# Design review: a nanobody against a Paenibacillus YD repeat protein

The starting design was a 115-residue nanobody (VHH) modelled against a YD repeat-containing protein from Paenibacillus, possibly a single domain of it. None of these binders was made or assayed; all structures and binding outcomes were computed.

Target sequence: MVKATGEGKTVTYSYNGDGLLYERTEGEQTIRYYYDEEAKLMAEAIVTSGKAELTYVYIYDLYGQL

Starting binder: EVQLVESGGGLVQAGESLRLSCAASGSTDDIDFSGWYRQPPGKQREGVAAISTSSRTFYAESVKGRFAISKANAKNTVYLQMNSLRPEDTAVYYCKVWQGPHSYWGQGTQVTVSS

A model of the two together, with the target as the first chain:
């Protein structure tokens, strides 16, 4: 987990076991990121009180096109 | 840890329907979302459908209007209703769940659609 704090707001970052961005928290909002086996971003969720609600799902075809 | 068991695959004729099931067991309380993938013969695995905890659904363009993903929370089970099947839907179908930074696959179930 990486924390960036200065005058103004605090943004925190955490990473999954593959080194990809897992969560980003700014203020009270946390966004969680999900990846496929090729490390392509495939979904995003807003996390509230520990519960993830999907906001976007990216379904790629055989060649990685949306 | 989550264990997934798929069932419901088989051999059917074009135009027929099948319903796949994916039963989850283990530590299932914090699953973020679930989905179905398929791997056609000689091709890479591709996404088919996903369902969120609030039951929002997402579909690949090739299956919209024909496939429906759903879930039964009390049974920890996700379903894929496949209607109007075509030979190109022939594939091994896998379910997948995402739980925080981790994800888990089932073993797959074969669906074969003959013309």

Numbering is sequential along each chain and follows no antibody scheme.

All three CDR loops lay against the target's strands. Binder F33 and W98 shared a hydrophobic patch around target Y34 and M42, while binder D32 formed a salt bridge with target R32 and a hydrogen bond to Y34. CDR2 ran along target A52 to V57. Binder P101 rested on target Y22, and binder K96 and W105 held the target's loop residue E37.

Each mutant was built from the incumbent, the best binder so far, and compared with it.

## 1. T28V, T53R, F58I

Benchmarked against the starting design, the T28V, T53R, F58I mutant ranked higher for predicted binding and became the incumbent. Binder R53 kept threonine's hydrogen bond to the target A52 backbone and added contact with target K51, despite their like charges. Binder I58 retained target V57 but gave up L54, and position 28 made no lasting contact before or after. No single mutation could be credited.

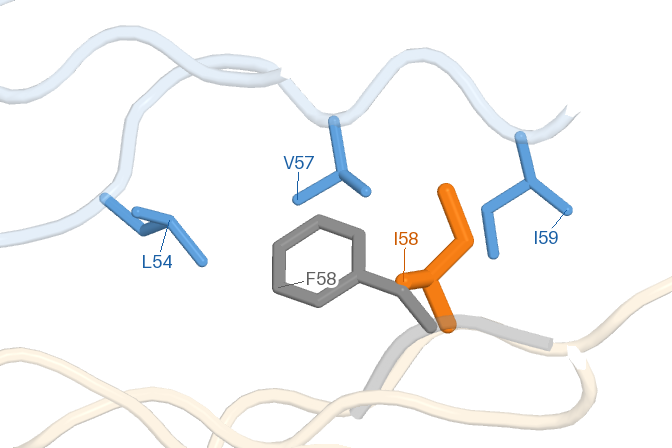
F58I beside target L54, V57 and I59, with the old side chain gray, the new one orange and target residues blue. Here and below, any dashes link polar atoms that lie close in one sampled model; the discussion ignores those that don't recur across predictions.

## 2. F33W, P101W

F33W with P101W was predicted to leave the binder less able to bind, and was dropped. Binder W33 kept target Y34, A43 and L54 but lost M42, while W101 reached target N16 as well as Y22. The larger indole may have fitted the central patch less well than phenylalanine.

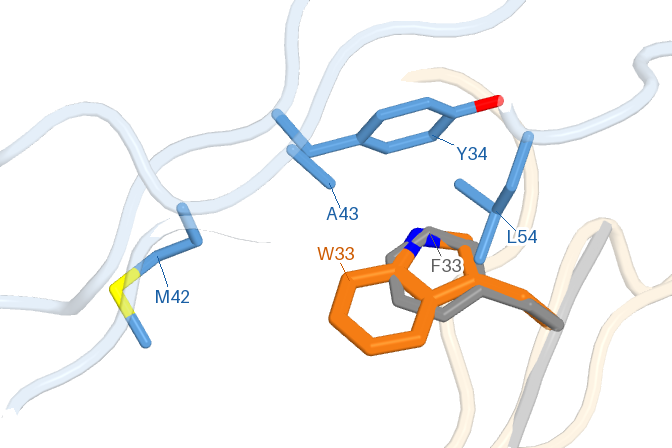
F33W against target Y34, M42, A43 and L54.

## 3. F33I, I58W, P101F

Compared with the incumbent, the binder carrying F33I, I58W and P101F showed a loss of predicted affinity. Binder I33 lost target M42 and A43, although W58 regained target L54 and F101 added target N16. The binder shifted: its R53 left target K51 and A52, and its R45 replaced K96 in the salt bridge to target E37. The new contacts apparently did not make up for those lost.

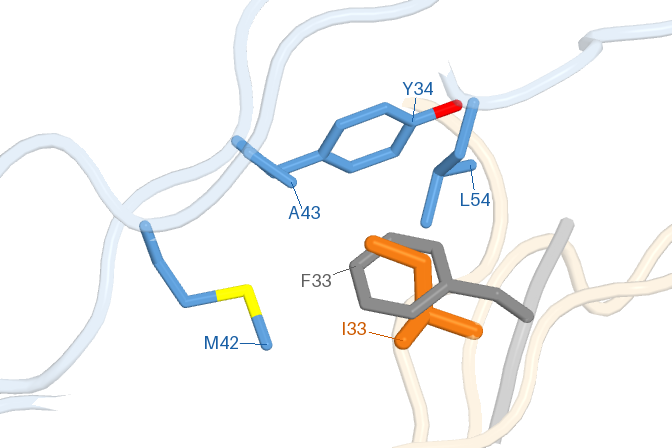
F33I against target Y34, M42, A43 and L54.

## 4. F33V, R53H

With F33V and R53H, the complex was predicted to form far less readily. No reliable binding geometry emerged. Valine probably could not span the patch that binder F33 had covered, and histidine lacked arginine's reach alongside target K51.

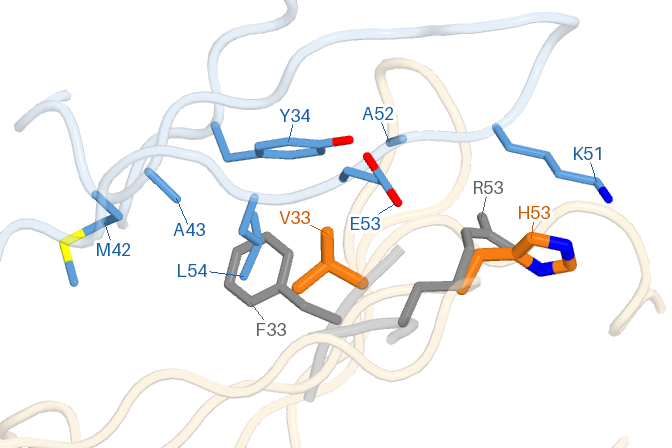
F33V and R53H near target Y34, M42, K51 and A52.

## 5. F33Y, S52A, R53K

Together, F33Y, S52A and R53K were expected to be highly detrimental to binding. The mutant could not be placed with confidence, although each change looked conservative. Binder S52 had only grazed target E53 and L54. Burying a tyrosine hydroxyl near target M42 and A43 was one possible cost, and losing arginine's contacts another.

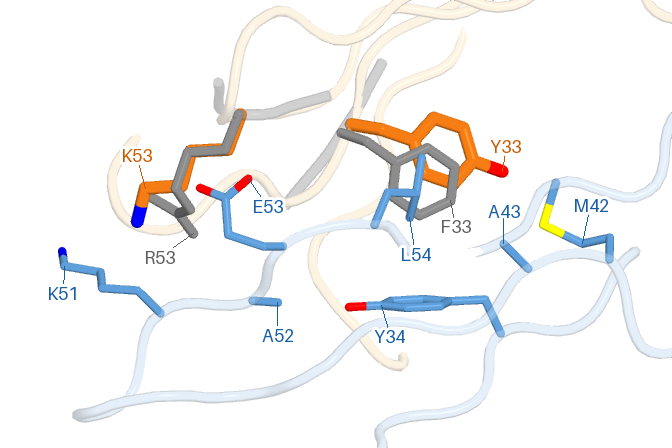
F33Y and R53K laid onto the incumbent's pose, near target Y34, M42, K51 and A52.

## 6. R53Y, I58P

The computed binding verdict on R53Y with I58P was much worse. The binder's position became uncertain. Proline, which lacks a backbone NH, may have distorted the binder strand facing target V57, while a rigid ring may have sat poorly beside target K51.

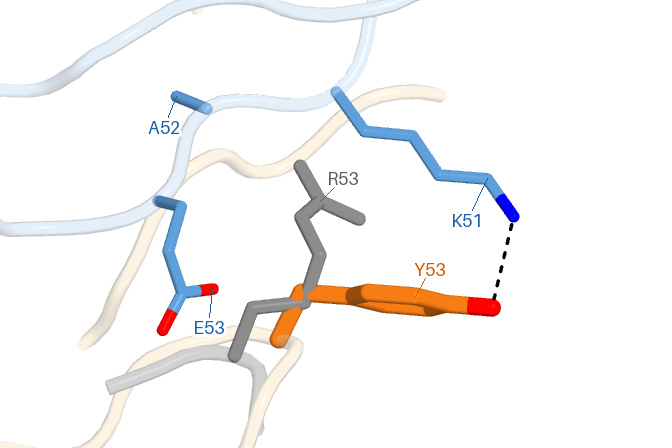
R53Y beside target K51, A52 and E53.

## 7. R53T, W98F

Set against the incumbent, the R53T, W98F mutant ranked far lower for predicted binding, with no dependable pose. Threonine at binder position 53 had supported a defined complex in the starting design. That cast suspicion on the smaller ring facing target Y34 and M42, without isolating it.

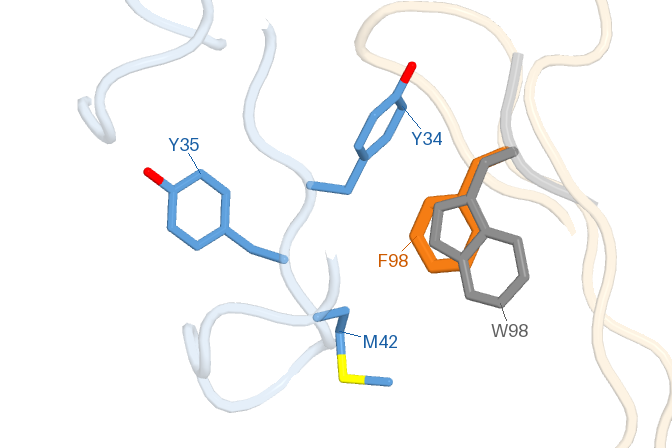
W98F beside target Y34, Y35 and M42.

## 8. D30Y, F33D, S52Y

D30Y, F33D and S52Y were predicted to leave the binder far less able to bind. No trustworthy complex resulted. The mutations removed binder D30's salt bridge to target K51, put a charge at the hydrophobic patch and added bulk near target E53. Any of these could have been costly.

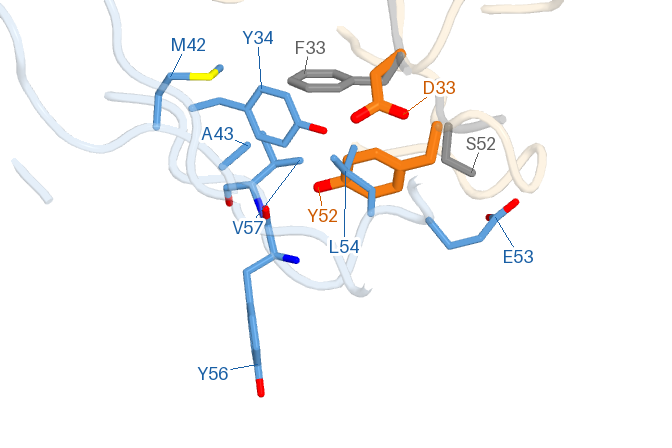
F33D and S52Y laid onto the incumbent's pose, near target Y34, M42, E53 and L54.

## 9. S54Y

Relative to the incumbent, the binder carrying S54Y showed a large loss of predicted affinity and no settled placement. Binder S54 had hydrogen-bonded to target E53. Tyrosine carries its hydroxyl much farther out, so this lone mutation suggested that the site needed a short polar side chain.

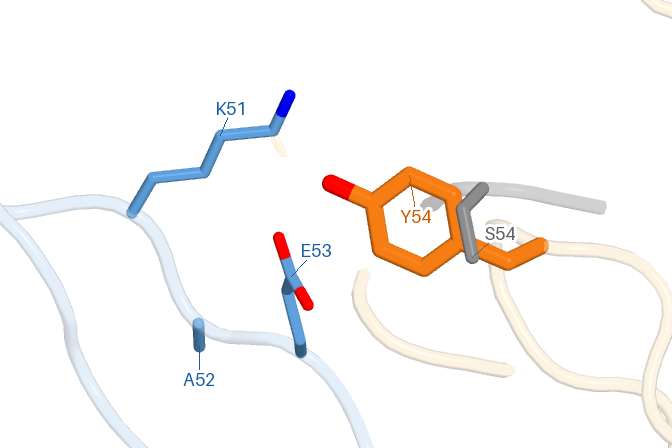
S54Y beside target K51, A52 and E53.

## 10. W98L

Upon W98L, the modelled complex formed far less readily, and its geometry was unresolved. Binder W98 had lain against target Y34 and M42. Since leucine is also hydrophobic, the indole's breadth or aromatic character probably mattered.

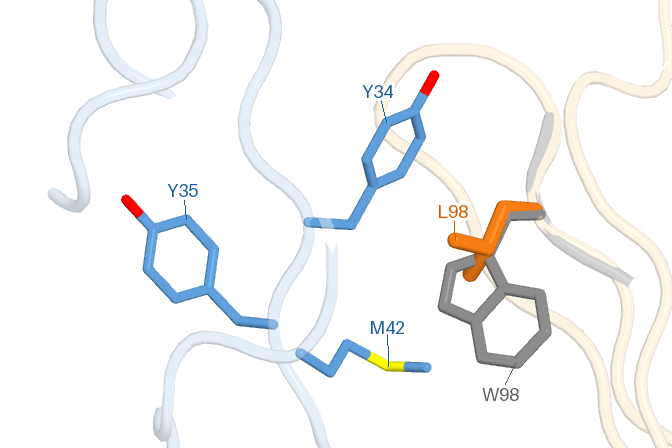
W98L beside target Y34, Y35 and M42.

## 11. F33L, K96R, G100Y

The combination of F33L, K96R and G100Y was expected to harm binding severely, and gave no credible pose. It removed the ring at binder position 33, reshaped the salt-bridge partner of target E37, and added bulk where glycine had skimmed target Y22, R32 and Y34. These effects could not be separated.

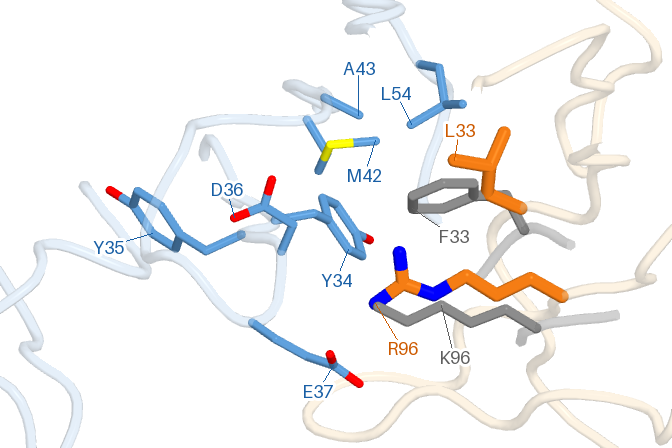
F33L and K96R near target Y34, E37, M42 and L54.

## 12. R56K, Y59H

For R56K with Y59H, the verdict was improved predicted binding, and both were carried forward. Binder R56 had hydrogen-bonded to the target L54 backbone, whereas K56 leaned on target L66, plausibly through its aliphatic stem. Binder H59 brushed target L62, where tyrosine had made no stable contact, and binder A60 gained contact with target D61. Closer engagement of this target loop may have explained the gain.

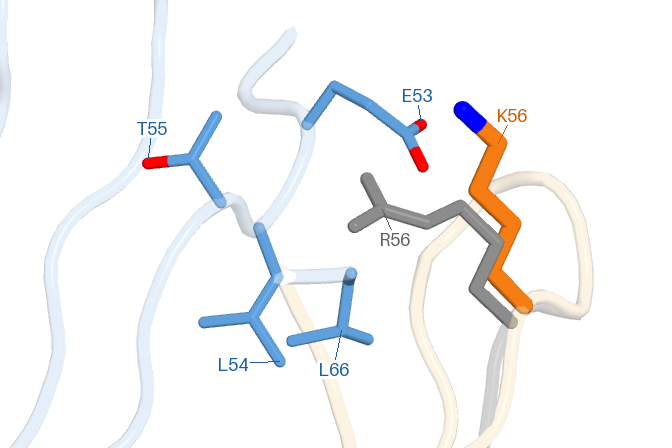
R56K among target E53, L54, T55 and L66.

## 13. A50I

Benchmarked against the new incumbent, A50I ranked higher for predicted binding and was kept. Alanine had scarcely reached target L54 and L62, while isoleucine nestled against target I59, probably filling hydrophobic space. Binder A60 gained target L62, and binder E61 formed a backbone-to-backbone hydrogen bond with target D61. Binder E46 no longer sat near the like charge of target D61, though binder Y37 lost target I59 and binder I58 lost target Y63.

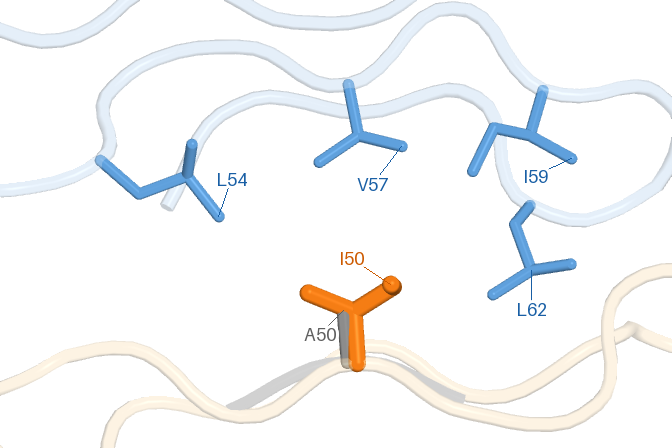
A50I among target L54, V57, I59 and L62.

## 14. R53T, W98F

Repeated on this incumbent, R53T and W98F were again predicted to leave the binder far less able to bind. Binder F98 still met target Y34 and M42. Binder T53 lost target K51 but hydrogen-bonded to target A52 and E53. Nearby, binder S54 lost its backbone bond to target E53, and binder I50 gained target V57. These modest changes did not explain so large a drop.

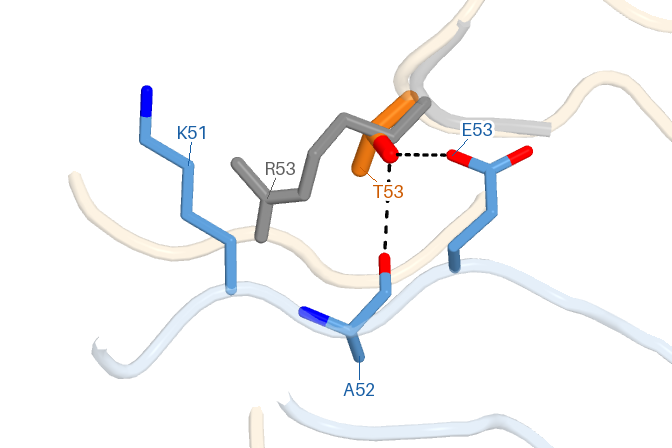
R53T beside target K51, A52 and E53.

## 15. D32W, F33I, S52L

Compared with the incumbent, the D32W, F33I, S52L mutant showed a steep loss of computed affinity and could not be positioned reliably. Tryptophan could not replace the salt bridge to target R32, nor leucine the hydrogen bond that binder S52 by then made to target E53. The central phenylalanine ring was also gone.

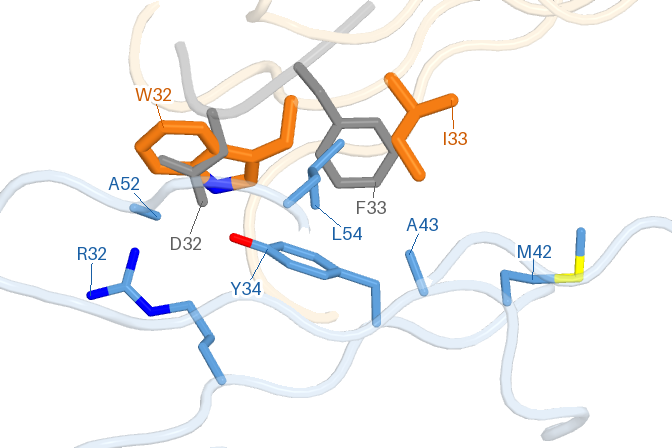
D32W and F33I near target R32, Y34, M42 and A52.

## 16. R53I, I58F

With R53I and I58F, the complex was predicted to form less readily. The pose moved, binder I53 only skirted target A52 and E53, and binder S52 and S54 lost hydrogen bonding to target E53. Binder F58 kept only target V57, whereas I58 had also reached target L62, G64 and L66. CDR2 appeared to have loosened at both sites.

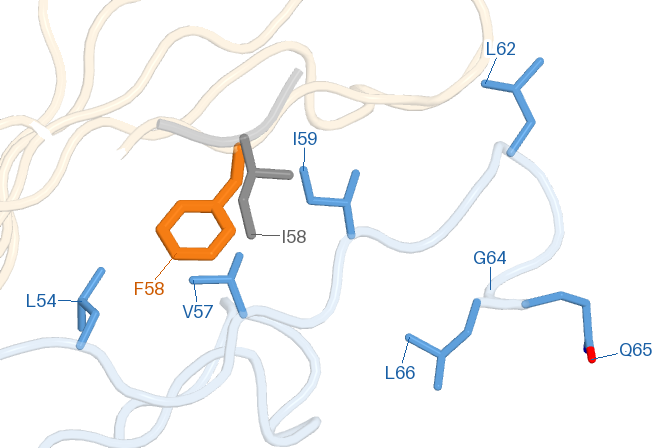
I58F among target V57, L62, G64 and L66.

## 17. S52T, R53K, G100P

S52T, R53K and G100P together were expected to be strongly detrimental to binding. No convincing arrangement was found. Proline may have strained CDR3 near target Y22, R32 and Y34, or the CDR2 mutations may have disturbed hydrogen bonds to target A52 and E53.

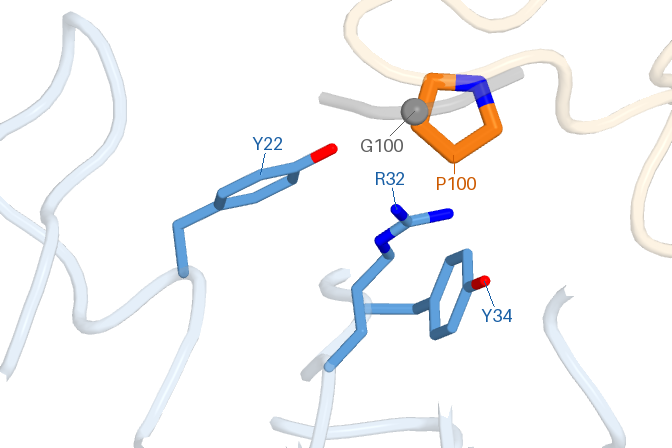
G100P near target Y22, R32 and Y34.

## The final design and what the target wants

The best design was mutant 13, carrying T28V, A50I, T53R, R56K, F58I and Y59H. It ranked far above the start for predicted binding, with a confidently modelled interface.

Final binder: EVQLVESGGGLVQAGESLRLSCAASGSVDDIDFSGWYRQPPGKQREGVAIISRSSKTIHAESVKGRFAISKANAKNTVYLQMNSLRPEDTAVYYCKVWQGPHSYWGQGTQVTVSS

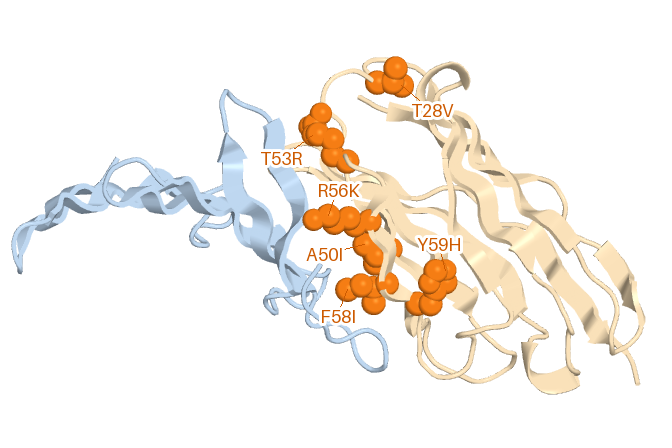
The final complex, with the target pale blue, the binder pale orange and side chains that differ from the start as orange spheres.

The predictions favored an aromatic core of binder F33 and W98 over target Y34 and M42. Every mutant altering either fared worse, though only W98 was changed alone. The best design also retained complementary charges, with binder D30, D32 and K96 facing target K51, R32 and E37 respectively.

Along target K51 to E53, the predictions favored small hydrogen-bonding serines at binder positions 52 and 54 and arginine at 53, although 52 and 53 were never varied alone. Toward target V57 to L66, they favored aliphatic contact from binder I50, I58 and K56, with the clearest evidence for I50. They argued against resizing the core aromatics, crowding the serines and, more tentatively, placing proline at binder position 58 or 100.